A tryptophan sits in a loop at one end of this binding site, near a helix and a strand whose backbone is available for pairing. The target is a bacterial luciferase-like domain-containing protein, and the binder is a 67-residue miniprotein. All structures and binding effects described here come from calculation, with none measured in an experiment.

Target sequence: MAERLGLAVIPGIGWCANEIQAIAREAEEAGFDAIFAAEVNNDVMATAQLMGAATRRIQVGTWIANIYVRHSYACAQSAALIADATDGRFVLGLGVSHPPVNKALGIDMGDAPNALRRYVTAVRSWLKGEGPATHLPQRPAVRPVPLYVAAVTFAHRRGRERARGWHHAVSVVG

Starting binder sequence: DDDEFRDIELDLSGLSPSSGNEIAIIALKPLDEPLTLDTPVRITVRDADGNERTSEGPASDSPQVIA

Folding the sequences together gives this model.
């Protein structure tokens, strides 16, 4: 039983759109089951769409989309479109990002766990075509959008041989 | 033995070099399981300068980047 492997990339500092698409194609050719983009110096929803458009089989997704940089309505609309365009290969990872990143953007995270919970609930509602108590026109997503949340542990370790990283709890919201 | 490694070759030679670009390999596992690999991964990365770098990780020693 082969374990599923993903490739996580942080493309926003040095790669242009064509290069984002090239790494997605290379990940697919290399045999990864999924490619994820982290939202550092980039619009991760746009990045995921570029990756999905360049590939045929690999899952594409966000790990994570920062809830503080886009309204849940916009997130849901993008997610639905990406899932439609990729014929269901999109995976939406949501989280609160890293405190230094948010601080640099002037974001007050507030009660981050509750903010995340409310955001996830709202995105789910938008994707079902219900919307949270509004009169906005809303259509259900035409493809499923698997939704994951991340519990980001800020045990950021620096060592010569140690990987830098984020701890994300994988949770299926369905 | 060698038949226990999952070999992966990743060709990044067409990409612009950048010190800010990071990649990580993550295991896609249920939350209630240890973040380890049953099958160790041997990854070879080729960069824009034509250099190849091979990294091997036993299942318990592989870097775990949870994006």
């Amino acid at each position: 039983m082969a374990e599923r492997l993903g490739l996580a990339v942080i493309p926003g500092i040095g790669w242009c759109a064509n290069e984002i698409q090239a790494i997605a194609r290379e990940a697919e050719e290399a045999g990864f089951d999924a490619i994820f983009a982290a939202e550092v110096n980039n619009d991760v929803m746009a990045t995921a769409q570029l990756m999905g458009a360049a590939t045929r089989r690999i899952q594409v997704g966000t790990w994570i989309a920062n809830i503080y940089v886009r309204h849940s309505y916009a997130c849901a609309q993008s997610a639905a479109l990406i899932a439609d365009a990729t014929d269901g290969r999109f995976v939406l990872g949501l989280g609160v990002s890293h405190p230094p990143v948010n601080k640099a953007l002037g974001i007050d995270m507030g009660d981050a766990p509750n903010a995340l919970r409310r955001y996830v609930t709202a995105v789910r509602s938008w994707l079902k075509g219900e919307g949270p108590a509004t009169h906005l026109p809303q259509r259900p997503a035409v493809r499923p959008v698997p939704l994951y949340v991340a519990a980001v542990t800020f045990a950021h370790r620096r060592g010569r041989e140690r990987a830098r990283g984020w701890h994300h709890a994988v949770s299926v919201v369905g | 033995d060698d038949d226990e490694f999952r070999d992966i070759e990743l060709d990044l030679s067409g990409l612009s070099p950048s010190s800010g670009n990071e990649i990580a390999i993550i295991a896609l596992k249920p939350l209630d399981e240890p973040l380890t690999l049953d099958t160790p991964v041997r990854i070879t990365v080729r960069d824009a300068d034509g250099n190849e770098r091979t990294s091997e990780g036993p299942a318990s020693d592989s870097p775990q980047v949870i994006a």

In the starting model, the binder's second strand pairs with the target backbone at Gly6, Ala8 and Ile10. Its first strand and the following loop lie against target Phe32, the helix running through Glu19, Ile23 and Glu26, and the tryptophan, Trp15. Every replacement is made in the binder, and each round starts from the template, the best design up to that point.

## Round 1: binder positions 15 and 20

Leucine 15 to methionine is paired with glycine 20 to glutamate. Leu15 rests on target Trp15, Glu19 and Ile23, while Gly20 only grazes target Ile10. In the prediction, the pair seems binding-neutral, and the template stays.

The binder shifts, but Met15 keeps the same partners and Glu20 finds no lasting one. One flexible hydrophobic side chain can probably stand in for another here.

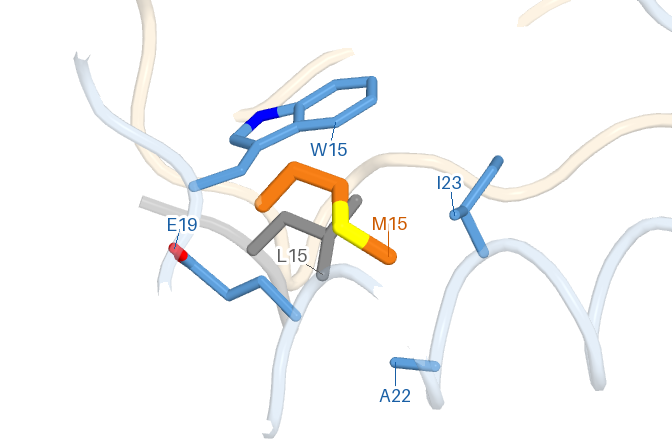
Leucine 15 to methionine near target Trp15, Glu19, Ala22 and Ile23, with the old side chain gray, the new one orange and target residues blue. Only one of the repeated predictions is pictured each time, with dashes for its possible hydrogen bonds; the discussion ignores those that don't recur across predictions.

## Round 2: binder positions 14 and 31

The replacements are glycine 14 to phenylalanine and leucine 31 to proline. Gly14 scarcely reaches target Glu19, and Leu31 lies against target Ser171. The predicted hold on the target is tighter, and this design becomes the template.

Phe14 covers target Ala22, Ile23 and Glu26, and Pro31 meets target Val172. As the binder moves, its Asp11 gains a backbone hydrogen bond to target Glu26, although its Glu22 stops pairing with target Ile10. Burying helix surface that glycine left open is a plausible benefit, but the proline may also contribute.

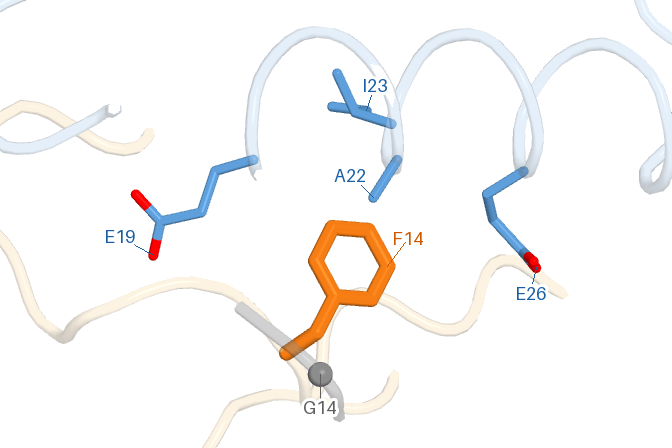
Glycine 14 to phenylalanine beside target Glu19, Ala22, Ile23 and Glu26.

## Round 3: binder positions 11 and 38

Aspartate 11 to arginine accompanies aspartate 38 to asparagine. The old residues hydrogen-bond through their backbones to target Glu26 and Glu3, respectively, and Asp38 sits close to the like charge of Glu3. The variant is predicted to perform far worse than the template and is dropped.

No reliable placement on the target emerges. Removing acids near target glutamates would ordinarily reduce repulsion, so the contacts do not explain the result.

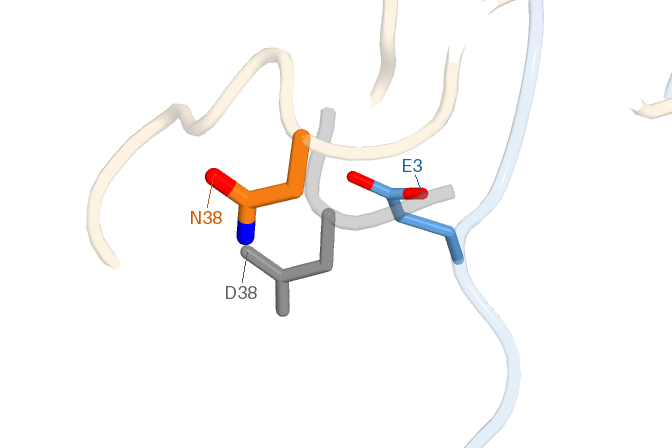
Aspartate 38 to asparagine beside target Glu3.

## Round 4: binder positions 16 and 29

This round combines serine 16 to proline with lysine 29 to arginine. Ser16 hydrogen-bonds to target Glu19 through both backbone and side chain, and Lys29 forms a salt bridge with target Glu3. Calculations indicate that the pair disfavors complex formation, so the template is retained.

Pro16 touches target Glu19 but cannot donate hydrogen bonds, while Arg29 preserves the salt bridge. In the shifted complex, binder Arg6 also loses its bond to the backbone of target Glu3. These polar losses may matter in this setting, though neither replacement can be singled out.

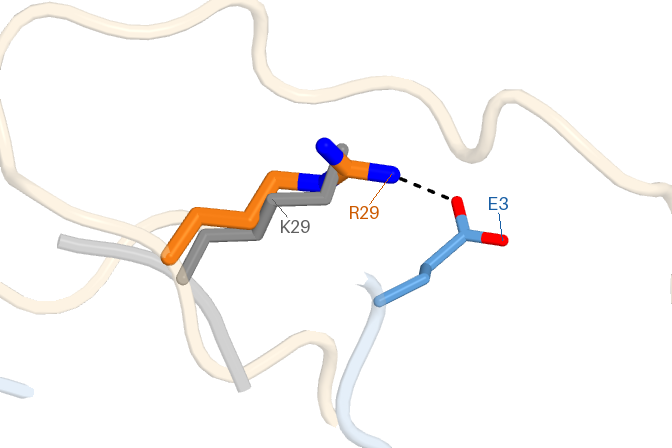
Lysine 29 to arginine beside target Glu3.

## Round 5: binder positions 8, 16 and 22

Here the replacements are isoleucine 8 to tyrosine, serine 16 to proline and glutamate 22 to isoleucine. Ile8 contacts target Phe32, Ser16 bonds to target Glu19, and Glu22 lies on target Ile10. The resulting sequence is predicted to bind much more loosely and is set aside.

The binder has no dependable position in the model. With both strands and their connecting loop altered together, the cause remains open.

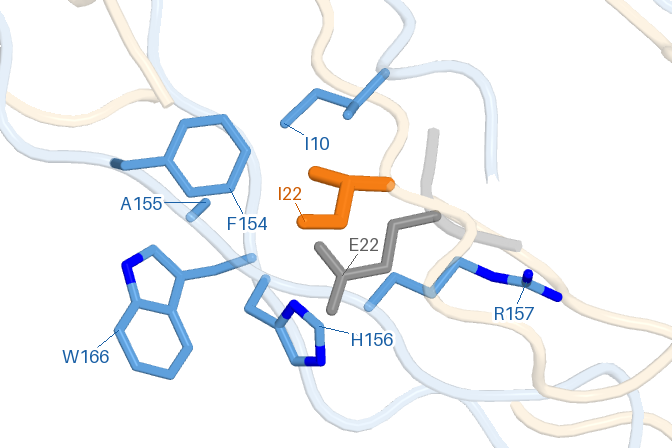
Glutamate 22 to isoleucine among target Ile10, Phe154, His156, Arg157 and Trp166.

## Round 6: binder positions 8 and 12

Isoleucine 8 to glutamate comes with leucine 12 to proline. The old side chains make hydrophobic contact with target Phe32 and Ile23, respectively. The pair seems to hurt predicted binding severely, leaving the template unchanged.

No convincing complex forms. Glutamate would put a charge against a nonpolar ring, and proline would shorten the side chain and constrain the loop; either could be responsible.

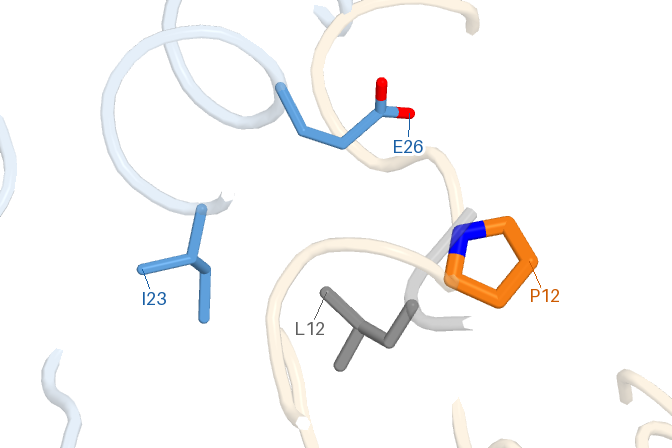
Leucine 12 to proline near target Ile23 and Glu26, with the variant overlaid on the earlier design's pose.

## Round 7: binder positions 16, 22 and 24

Serine 16 to proline and glutamate 22 to isoleucine return, now with alanine 24 to glutamine. Ser16 bonds to target Glu19, Glu22 touches target Ile10, and Ala24 pairs with target Ala8 while contacting target His167. The computed hold tightens, and all three replacements enter the template.

After a shift, Ile22 restores backbone pairing with target Ile10, and Gln24 keeps the bond to target Ala8. Pro16 rests on target Glu19, and binder Asn21 now touches and hydrogen-bonds to target Trp15. Isoleucine favors strand geometry and may help extend the pairing. However, round 5 shares two of these replacements, so their value evidently depends on the surrounding sequence.

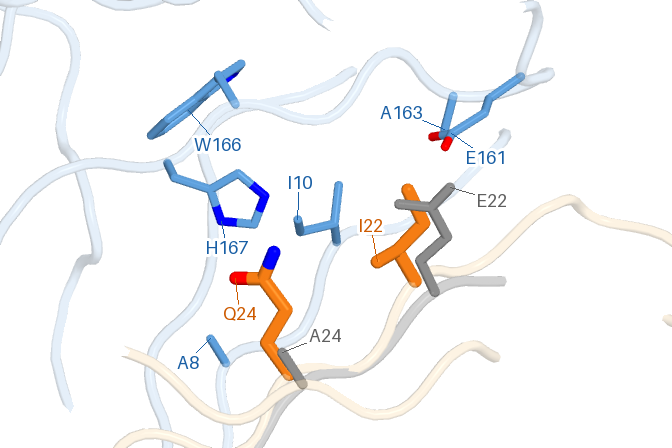
Alanine 24 to glutamine and glutamate 22 to isoleucine near target Ala8, Ile10, Trp166 and His167.

## Round 8: binder positions 24 and 37

Glutamine 24 to alanine is combined with leucine 37 to alanine. Gln24 pairs with the backbone of target Ala8, and Leu37 leans on target Glu3 and Leu5. Against the target, the modelled variant performs far worse than the template and is discarded.

Its position on the target is uncertain. Alanine at 24 supported strand pairing in earlier designs, so a simple inability to make that bond is an unlikely explanation, and the two truncations cannot be separated.

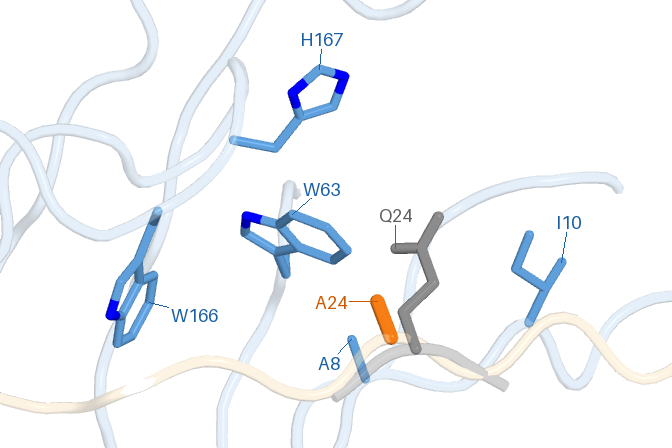
Glutamine 24 to alanine among target Ala8, Ile10, Trp63, Trp166 and His167.

## Round 9: binder position 25

The sole replacement is isoleucine 25 to valine, at a strand position touching target Leu5 and Phe32. Calculations indicate that it favors complex formation, and it is carried forward.

Val25 keeps both partners. The binder settles differently, bringing its Ile23 against target Val9 and its Leu28 against target Asp33. Valine retains the branching that suits a strand but is one carbon smaller, which probably lets neighboring residues seat more closely.

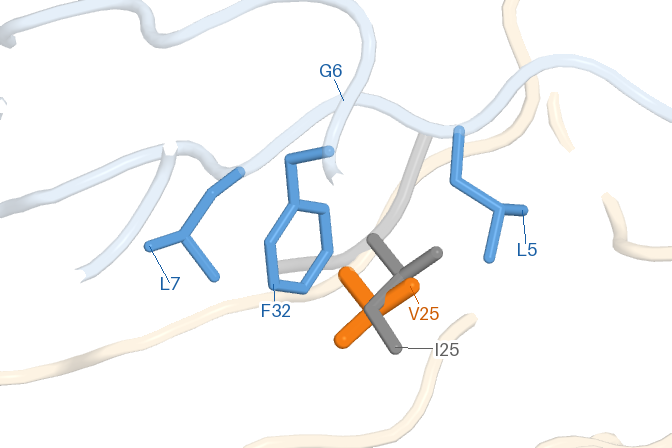
Isoleucine 25 to valine beside target Leu5, Gly6, Leu7 and Phe32.

## Round 10: binder positions 38 and 39

Aspartate 38 to threonine is paired with threonine 39 to lysine. Both old residues bond through their backbones to target Glu3, whose negative charge lies near that of Asp38. The sequence is predicted to bind with about unchanged tightness, and the template stands.

Thr38 removes the like charge and adds a side-chain hydrogen bond to target Glu3, whereas Lys39 loses its bond and forms no salt bridge. The binder also shifts, its Ile26 leaving target Phe36 for Ala8. Gains and losses may roughly cancel.

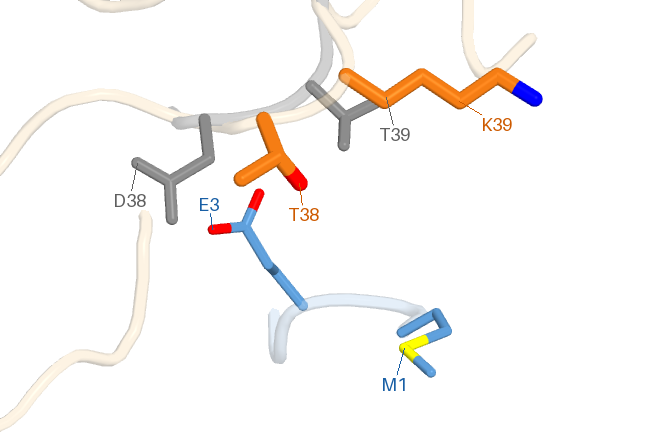
Aspartate 38 to threonine and threonine 39 to lysine near target Met1 and Glu3, with the old binder overlaid on the new pose.

## Round 11: binder positions 21 and 35

The replacements are asparagine 21 to serine and leucine 35 to tyrosine. Asn21 hydrogen-bonds to target Trp15 and the backbone of target Gly12, while Leu35 touches target Trp166. The pair seems to hurt predicted binding and is not kept.

Ser21 still touches target Trp15 but makes neither bond, and Tyr35 lies against target His167 in a shifted complex. Serine may be too short to bridge the sites that the amide reaches, although the tyrosine could share responsibility.

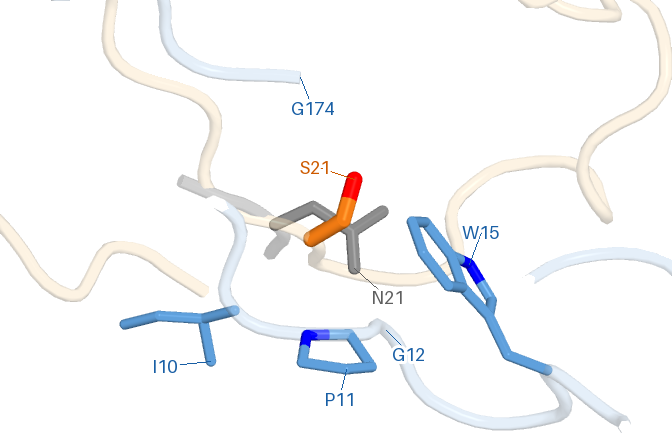
Asparagine 21 to serine near target Ile10, Pro11, Gly12 and Trp15.

## Round 12: binder positions 10, 30 and 37

This round makes leucine 10 to histidine, proline 30 to alanine and leucine 37 to threonine. Leu10 nestles among target Leu7, Glu26 and Phe32, Pro30 has no persistent target partner, and Leu37 touches target Glu3. The predicted hold is much looser, so the template remains.

The calculation cannot place the binder with confidence. A polar ring in the largely hydrophobic space around position 10 is one possible cause, alongside the two loop replacements.

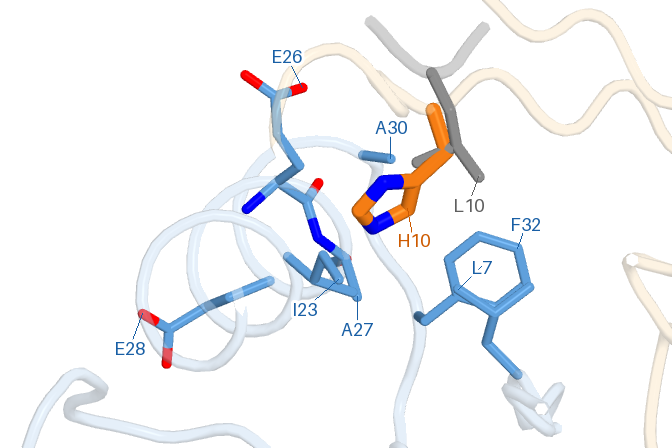
Leucine 10 to histidine near target Leu7, Ile23, Glu26 and Phe32, with the variant overlaid on the earlier design's pose.

## Round 13: binder position 10

Leucine 10 to tryptophan is tested alone, at the site bounded by target Leu7, Glu26 and Phe32. The tryptophan form is predicted to perform far worse than the template and is rejected.

Trp10 reaches target Ile23, Ala27 and Ala30 but leaves Phe32. The binder shifts, its Asn21 losing the bonds to target Gly12 and Trp15, its Pro16 leaving target Glu19, and its Asp11 approaching the like charge of target Glu26. The bulky ring apparently gains local contact by displacing the rest of the interface.

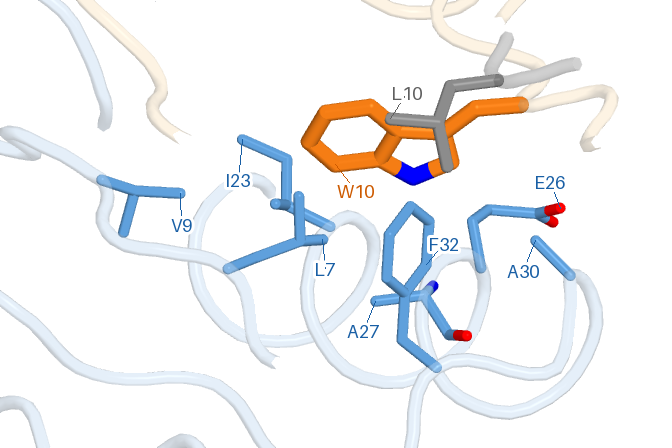
Leucine 10 to tryptophan among target Leu7, Ile23, Glu26, Ala27, Ala30 and Phe32.

## Round 14: binder positions 24, 26 and 28

Glutamine 24 to alanine joins isoleucine 26 to proline and leucine 28 to proline. The old residues pair with the backbones of target Ala8, Gly6 and Arg4, respectively, and Ile26 and Leu28 also contact target Phe36. Calculations indicate that the set strongly disfavors complex formation, and it is not adopted.

The binder takes a different pose, with Ala24 and Pro26 only brushing the target. Pro28 retains a bond to target Arg4 and lies against target Phe36, Val91 and Tyr148. Proline lacks a backbone amide hydrogen, so disrupted strand pairing is a likely reason.

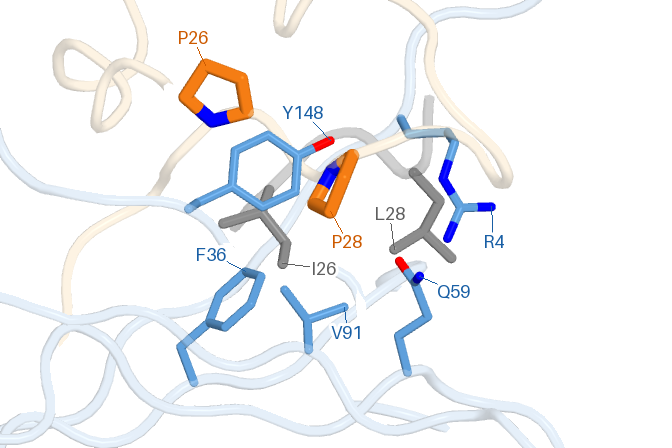
Leucine 28 to proline and isoleucine 26 to proline near target Arg4, Phe36, Val91 and Tyr148, with the old binder overlaid on the new pose.

## Round 15: binder positions 8 and 37

Isoleucine 8 to tyrosine is combined with leucine 37 to alanine. Ile8 touches target Phe32, and Leu37 touches target Glu3. The sequence is predicted to bind more tightly and becomes the template.

Tyr8 spans target Leu5 and Phe32, and Ala37 bonds to target Glu3 through its backbone. Binder Asp38 withdraws from that glutamate, giving up a hydrogen bond but also a like-charge approach. Broader aromatic packing and less repulsion could both help. Each replacement appeared in a much poorer design, in rounds 5 and 8, so neither is beneficial in every context.

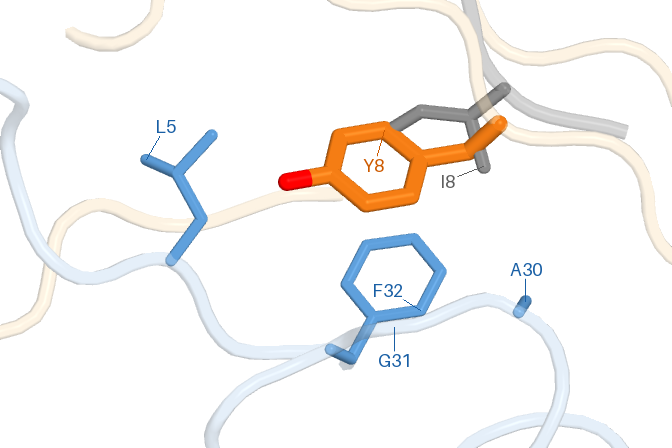
Isoleucine 8 to tyrosine beside target Leu5, Ala30, Gly31 and Phe32.

## Round 16: binder positions 29, 35 and 61

The replacements are lysine 29 to arginine, leucine 35 to glutamate and aspartate 61 to glutamine. Lys29 forms a salt bridge with target Glu3, Leu35 touches the same residue, and Asp61 has no stable target contact. The set seems to help predicted binding and is carried forward.

Arg29 gives up the salt bridge and just grazes target Ser171, while Glu35 and Gln61 have no steady partners. Binder Thr39 gains hydrogen bonds to target Glu3, but some packing on target Leu5, Trp15 and Glu26 is lost. These contacts do not clearly account for the improvement.

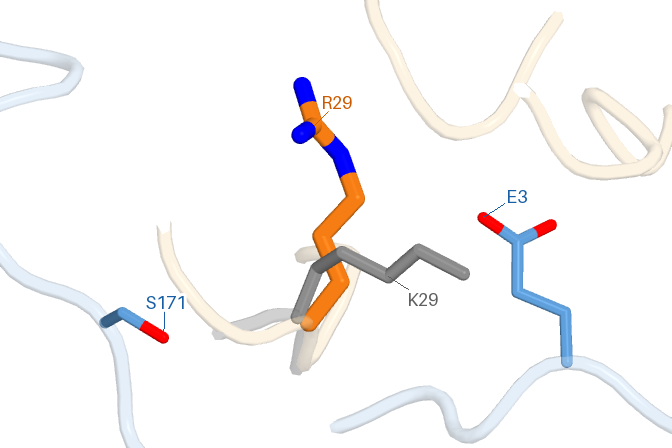
Lysine 29 to arginine near target Glu3 and Ser171.

## Round 17: binder positions 19 and 43

Serine 19 to asparagine accompanies isoleucine 43 to histidine. Ser19 lightly touches target Gly12 and Ile13, and Ile43, in the third strand, is only marginally in contact with target Leu7 and Phe32. The predicted hold is far looser, and the template is kept.

No trustworthy complex results. Such faint contacts explain little, although histidine might disturb hydrophobic packing within the binder itself.

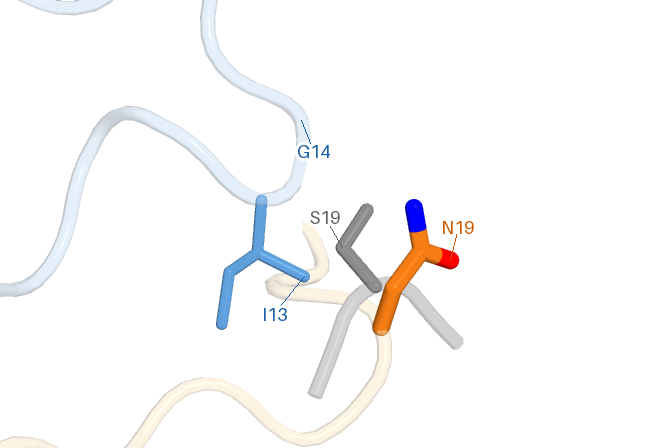
Serine 19 to asparagine beside target Ile13 and Gly14.

## The resulting design and its site

The best design is the template from round 16, which accumulates the replacements of rounds 2, 7, 9, 15 and 16. It is predicted to be far better than the starting binder, with a confidently modelled interface.

Final binder sequence: DDDEFRDYELDLSFLPPSSGNIIQVIALRPPDEPETADTPVRITVRDADGNERTSEGPASQSPQVIA

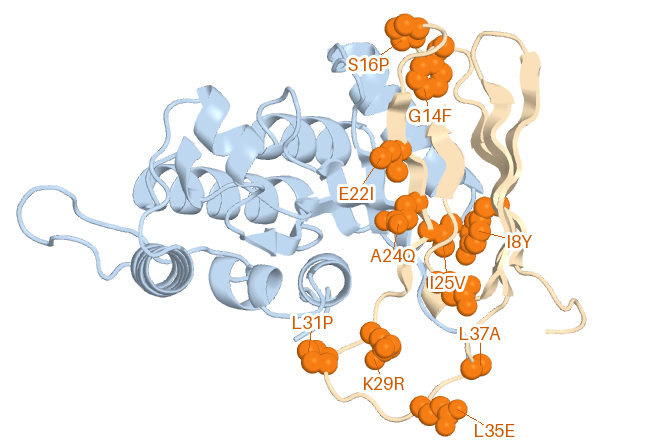
The whole final complex, with the target pale blue, the binder pale orange and side chains that differ from the start as orange spheres.

The predictions favor an uninterrupted strand in which binder positions 22, 24, 26 and 28 pair with target Ile10, Ala8, Gly6 and Arg4. Branched hydrophobic side chains suit this stretch: isoleucine at 22, 23 and 26, and valine in preference to isoleucine at 25. The favored designs have glutamine at 24 and an asparagine at 21 that reaches target Gly12 and Trp15.

Beside that strand, the models favor hydrophobic cover of matched size. Tyrosine at binder position 8 lies over target Leu5, Ala30 and Phe32, leucine at 10 fits between target Leu7, Glu26 and Phe32, and phenylalanine at 14 with leucine or methionine at 15 covers the target helix around Ile23. Target Glu3 accepts hydrogen bonds from binder Thr39, and a salt bridge to it appears dispensable.

The clearest thing to avoid, according to the predictions, is tryptophan at binder position 10. With less certainty, because they are tested only in combination, the predictions also disfavor prolines at 12, 26 and 28, glutamate at 8, histidine at 10 or 43, and serine at 21.